Side-chain requirements of a minibinder against an archaeal BON domain-containing protein

The target, a BON domain-containing protein from Archaea, poses two chemical problems at one site. The edge of a β-strand presents backbone groups that need hydrogen-bonding partners, while the adjoining helix mixes tryptophan and methionine with charged arginines. A binder has to complement both the regular backbone and this mixed surface.

The target sequence, possibly a single domain of the protein, is: MILLWSVRLSVDSPFANSLASSLSSEEDVTISGNIFSFTLNEARAKDARAMWNTRMRSLVIARKVIEVMDS

The starting design, a 77-residue minibinder, is: MKYETEVIPTAPAKDIDPEIAESYLKMLATRMIRELFAFMKKGSGLKYRAKITDIQYAESADGKTVSATVFMAVEEL

All structures and binding effects described here are computed, and none has been tested by experiment.

In the starting model, the binder's first strand runs antiparallel to the target strand from Leu4 to Asp12. The binder's first helix lies against target Trp5, Arg49, Trp52 and neighboring residues. Each round is compared with the parent, meaning the best design so far, and every replacement is in the binder.

1. Leucine in place of Asp15, in a loop, is combined with methionine in place of Leu28, in the first helix. The original residues only graze target Met1 and Trp5, respectively. The pair is predicted to be strongly deleterious, and no reliable bound arrangement emerges. Such marginal contacts do not explain the loss, and the starting design remains the parent.

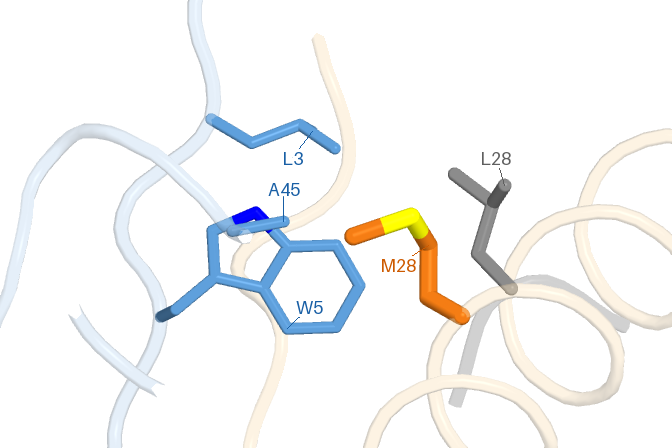
Methionine in place of Leu28, laid onto the parent's pose near target Leu3, Trp5 and Ala45, with the old side chain gray, the new one orange and target residues blue. These views use one predicted model apiece and draw its polar contacts as dashes; some don't hold up in repeat predictions, and the text doesn't count them.

2. The first strand receives leucine in place of Lys2 and glutamine in place of Glu6. Lys2 pairs through its backbone with target Asp12, while Glu6 both pairs with and rests against target Arg8. Predicted binding is much weaker, and the binder's placement becomes uncertain. Each replacement removes a charge opposite to that of its partner, which may matter, but their effects cannot be separated.

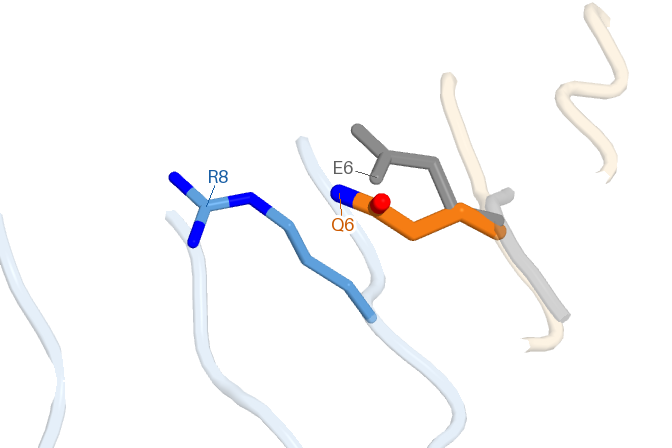
Glutamine in place of Glu6, laid onto the parent's pose beside target Arg8.

3. Phenylalanine in place of Glu6 changes only the residue facing target Arg8. The result is a large predicted loss, with no dependable model of the complex. The glutamate side chain therefore appears important, plausibly because a flexible acid complements arginine better than a bulky, uncharged ring does here.

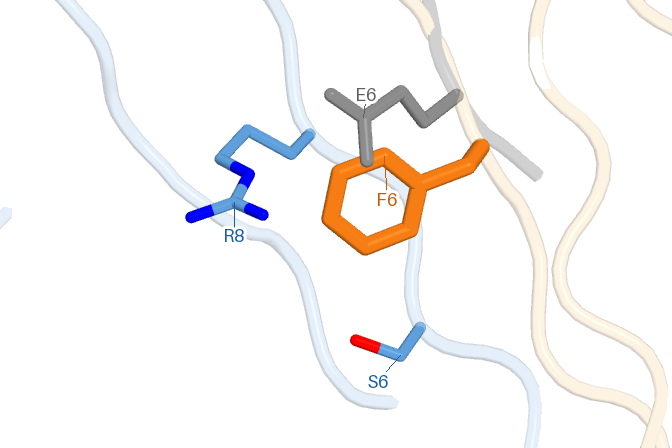
Phenylalanine in place of Glu6, with target Ser6 and Arg8.

4. This round puts lysine in place of Tyr3 and glutamate in place of Leu46. Tyr3, on the first strand, lies against target Leu9, Val11 and Met56, whereas the loop residue Leu46 has no persistent partner on the target. Predicted binding is far weaker. The binder sits differently, and neither new residue keeps a stable contact. A charge probably suits the tyrosine's nonpolar patch poorly, although the loop replacement may also contribute.

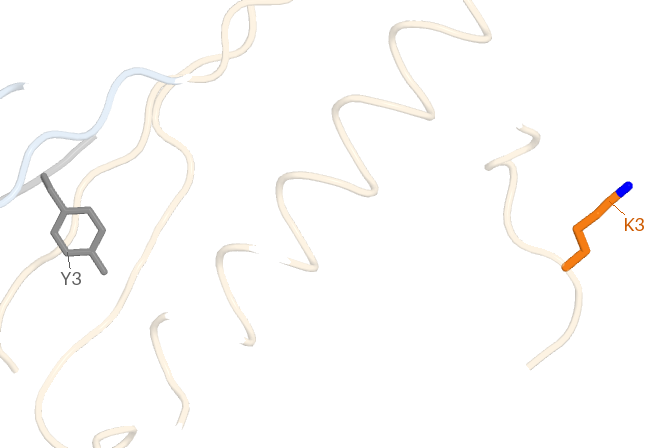
Lysine in place of Tyr3, with the parent laid onto the new pose.

5. Leucine in place of Ala29 enlarges a first-helix residue that just brushes target Trp5. The replacement is predicted to be highly deleterious, and the binder cannot be placed with confidence. One reading is that this position has room only for a small side chain.

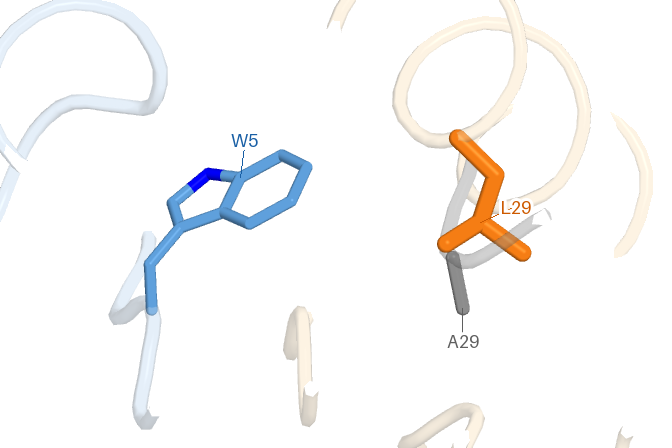
Leucine in place of Ala29, beside target Trp5.

6. Aspartate in place of Glu6 accompanies phenylalanine in place of Pro9, at strand positions that contact target Arg8 and Trp5, respectively. A large predicted loss follows. Asp6 forms a salt bridge with target Arg8 and Phe9 meets target Leu3 and Trp5, but the binder shifts, separating its Tyr3, Ile8 and Met40 from target Met56, Ser6 and Trp52, respectively. The local gains seem to come at the expense of the overall fit, and either replacement could be responsible.

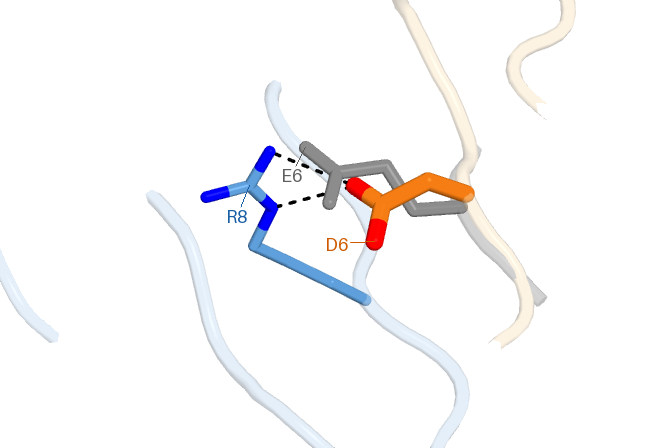
Aspartate in place of Glu6, beside target Arg8.

7. Threonine in place of Ile8 is paired with glycine in place of Phe39. On the strand, Ile8 touches target Ser6 and bonds to its backbone; on the helix, Phe39 leans against target Arg49. The combination is predicted to be beneficial and becomes the parent. Thr8 keeps the backbone bond, Gly39 skims target Asn53, and binder Glu35 now packs against its salt-bridge partner, target Arg49. Binder Met1 and Ala11 also gain contacts with target Ser13 and Met1, respectively. Threonine may suit a polar neighbor, or removing the ring may let the helix settle, but neither change is tested alone.

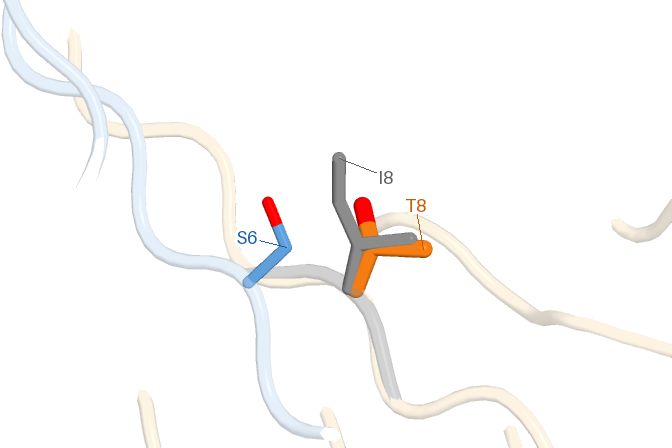
Threonine in place of Ile8, beside target Ser6.

8. Leucine in place of Met32 alters a helix residue that spans target Trp5, Ala45 and Arg49. The change is predicted to be neutral and is not retained. Of those partners, Leu32 keeps only Trp5, while binder residues 9, 10 and 12 gain contacts around target Ile2 and Leu3. A shorter hydrophobic side chain appears adequate.

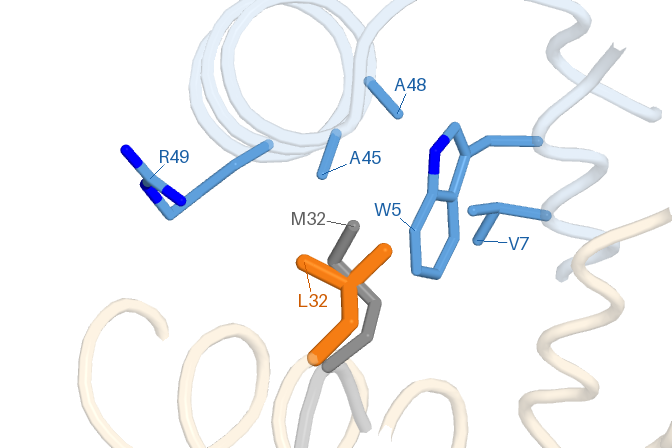
Leucine in place of Met32, among target Trp5, Val7, Ala45, Ala48 and Arg49.

9. The strand takes arginine in place of Lys2, the backbone partner of target Asp12, and valine in place of Ala11, which touches target Met1. Predicted binding is essentially unchanged, so the parent stands. Arg2 preserves both the backbone bond and the positive charge, which may explain its tolerance. Val11 makes only glancing contact with the target's first three residues.

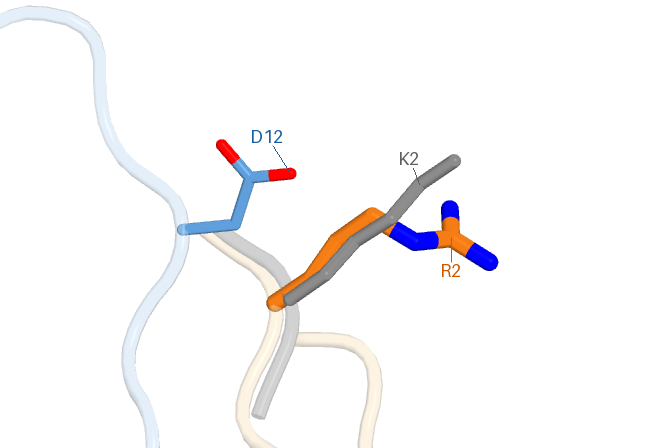
Arginine in place of Lys2, beside target Asp12.

10. Tryptophan in place of Pro9 changes the strand residue resting on target Trp5. Predicted binding is much weaker. Trp9 contacts target Leu4 and Trp5, while binder Ala11, Ile16 and Tyr24 all lose target Met1. Together with round 6, this suggests that a large aromatic ring fits poorly here, even when it finds additional contacts.

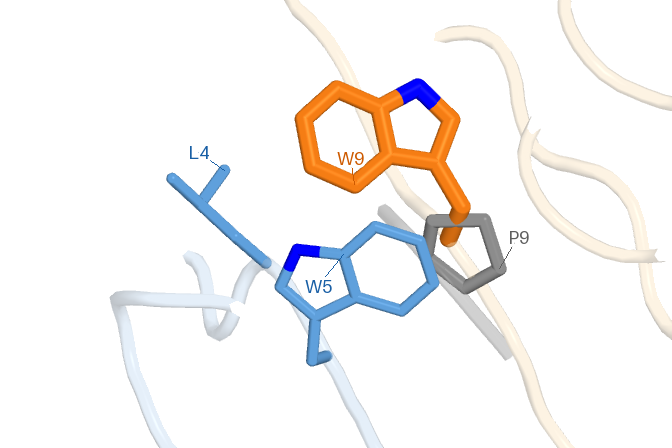
Tryptophan in place of Pro9, with target Leu4 and Trp5.

11. Tryptophan in place of Glu4 comes with serine in place of Met40. Glu4 pairs with the backbone of target Ser10, and Met40, on the helix, lightly touches target Trp52 and Asn53. The pair is predicted to be deleterious. Trp4 keeps the pairing, adds a hydrogen bond to target Ser10 and packs against target Ser10 and Ile35, while Ser40 makes only faint contacts. Losing either the acid or the methionine's nonpolar bulk might outweigh these additions.

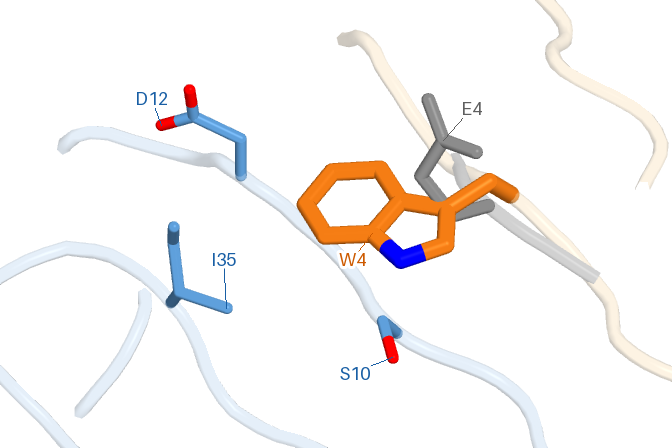
Tryptophan in place of Glu4, with target Ser10, Asp12 and Ile35.

12. The first helix receives glutamate in place of Leu25 and phenylalanine in place of Leu28. Both leucines graze target Leu3, and Leu28 also brushes target Trp5. The predicted loss is large. Phe28 packs against that tryptophan, but Glu25 finds no lasting partner and binder Tyr3 loses target Leu9. Added charge or bulk may disturb this nonpolar face of the helix; as in round 1, the role of position 28 is not isolated.

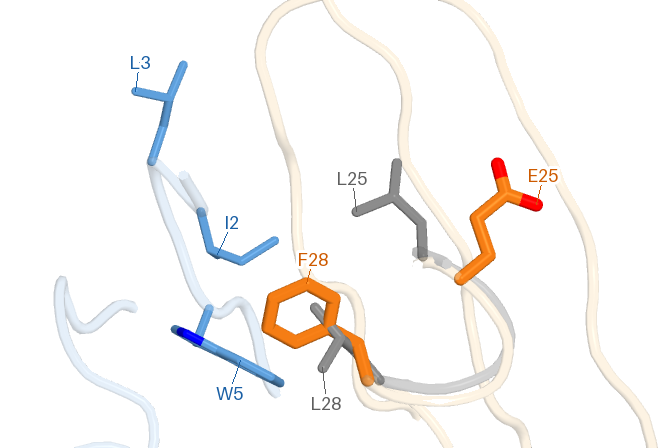
Phenylalanine in place of Leu28 and glutamate in place of Leu25, with target Ile2, Leu3 and Trp5.

13. Serine in place of Ile16 puts a small polar group at a loop position that contacts target Met1. The replacement is predicted to be neutral and is not carried forward. Ser16 has no regular partner, and binder Ala11 and Tyr24 also release target Met1, while contacts form around target Ile2 and Leu3. Packing against the target's first residue thus seems dispensable, and its loss alone is unlikely to explain round 10.

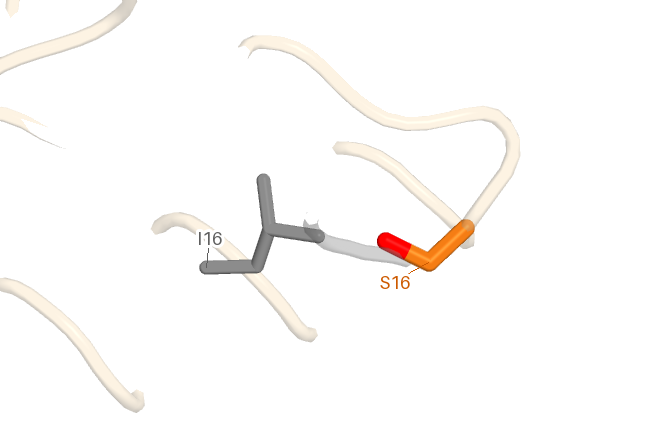
Serine in place of Ile16, with the parent laid onto the new pose.

14. Valine in place of Pro9 again varies the strand residue against target Trp5. There is no clear predicted gain or loss, and the parent is kept. Val9 holds that contact and adds target Leu3. Set beside the aromatic variants, this suggests that compact size matters more than the proline ring itself.

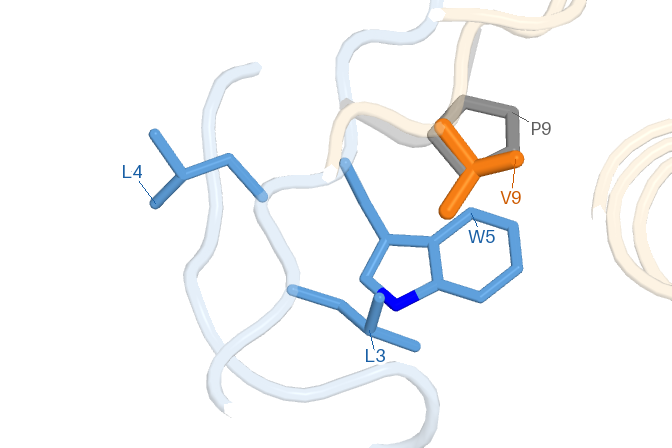
Valine in place of Pro9, with target Leu3, Leu4 and Trp5.

15. Histidine in place of Met1 is combined with tryptophan in place of Glu76. Binder Met1 lies against target Val11, Ser13 and Arg63, and Glu76, on the third strand, forms a salt bridge with the same arginine. The pair is predicted to be strongly deleterious. His1 retains only target Ser13, and Trp76 touches the arginine without balancing its charge. Lost nonpolar packing, the lost ion pair or both could account for the result.

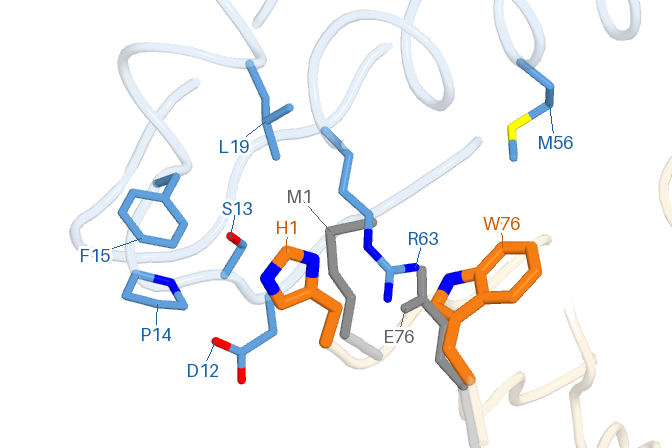
Histidine in place of Met1 and tryptophan in place of Glu76, with target residues including Ser13, Met56 and Arg63.

16. Alanine in place of Thr10 trims a strand residue whose backbone bonds to target Leu4. Predicted binding stays about the same, and the parent keeps its threonine. Ala10 makes the same bond, so this position probably contributes mainly through its backbone.

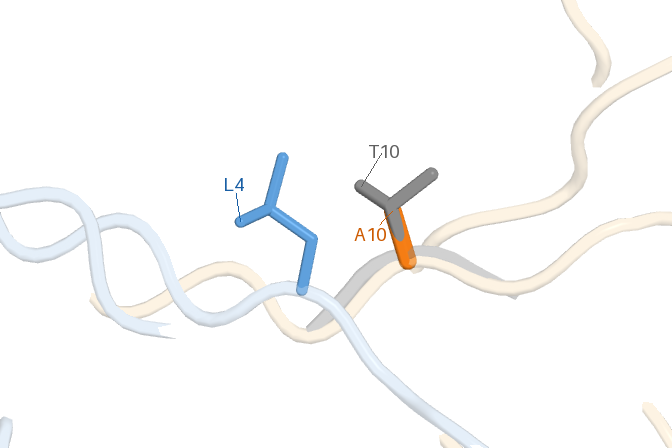
Alanine in place of Thr10, beside target Leu4.

17. Isoleucine in place of Gly43 adds a side chain late in the first helix, where glycine has no sustained contact with the target. The replacement yields a predicted gain, and this variant becomes the parent. Ile43 packs against Asn53, Met56 and Arg57 on the target helix. It likely fills unused space, covering the methionine and the aliphatic portions of its polar neighbors.

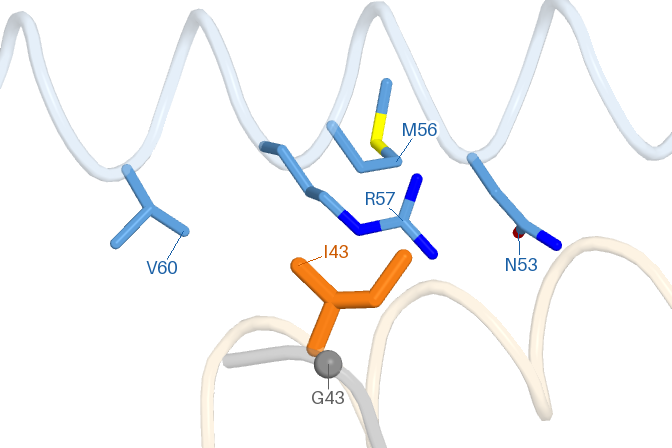
Isoleucine in place of Gly43, with target Asn53, Met56, Arg57 and Val60.

18. Isoleucine in place of Thr5 removes a hydroxyl from a strand residue that, in the parent, rests on target Trp52. The change is predicted to be neutral and is not adopted. Ile5 meets the same tryptophan, suggesting that either β-branched side chain serves. Contacts again appear around target Ile2 and Leu3, without evident benefit.

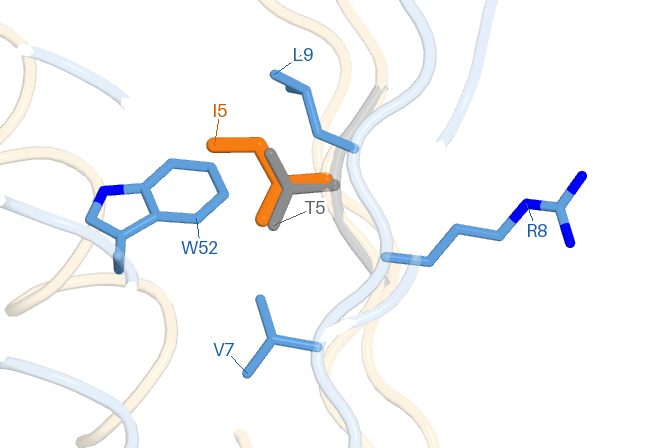
Isoleucine in place of Thr5, with target Val7, Arg8, Leu9 and Trp52.

The best design of the series is that of round 17, with threonine in place of Ile8, glycine in place of Phe39 and isoleucine in place of Gly43. Its predicted binding is much stronger than that of the starting design, and its interface is modeled with confidence.

Its sequence is: MKYETEVTPTAPAKDIDPEIAESYLKMLATRMIRELFAGMKKISGLKYRAKITDIQYAESADGKTVSATVFMAVEEL

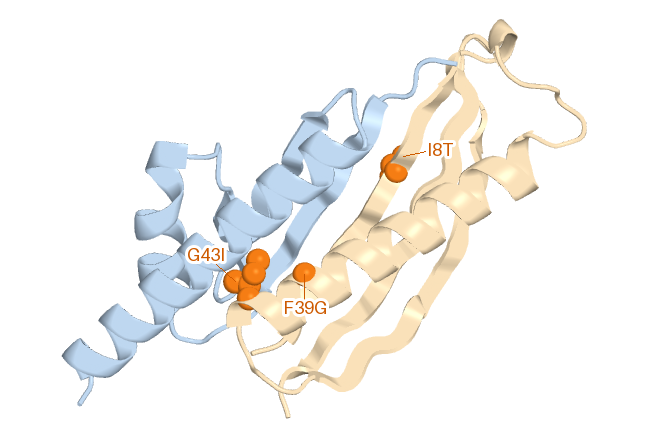
The whole final complex, with the target pale blue, the binder pale orange and the side chains that differ from the start as orange spheres.

The predictions favor a binder whose positions 2, 4, 6, 8 and 10 pair through the backbone with target Asp12, Ser10, Arg8, Ser6 and Leu4. Along this strand they favor glutamate at 6 and a compact residue, proline or valine, at 9. They accept lysine or arginine at 2, threonine or isoleucine at 5, and threonine or alanine at 10. Evidence from paired replacements also supports keeping binder Met1 and Tyr3 against target Val11, and binder Glu76 opposite target Arg63.

On the binder's helix, the predictions favor a hydrophobic isoleucine at 43, a small residue at 29, and methionine or leucine at 32. Glycine at 39 is supported only jointly with threonine at 8. Binder Glu35 and Leu36 engage target Arg49, and the leucine also target Val7 and Trp52, although neither is varied. The clearest changes to avoid are large aromatic rings at 6 or 9 and added bulk at 29; new charges at 3 or 25 are suspect on paired evidence. Additional contacts do not by themselves bring a predicted gain, and appear most useful when they fill free space while leaving the strand pairing and charge partners intact.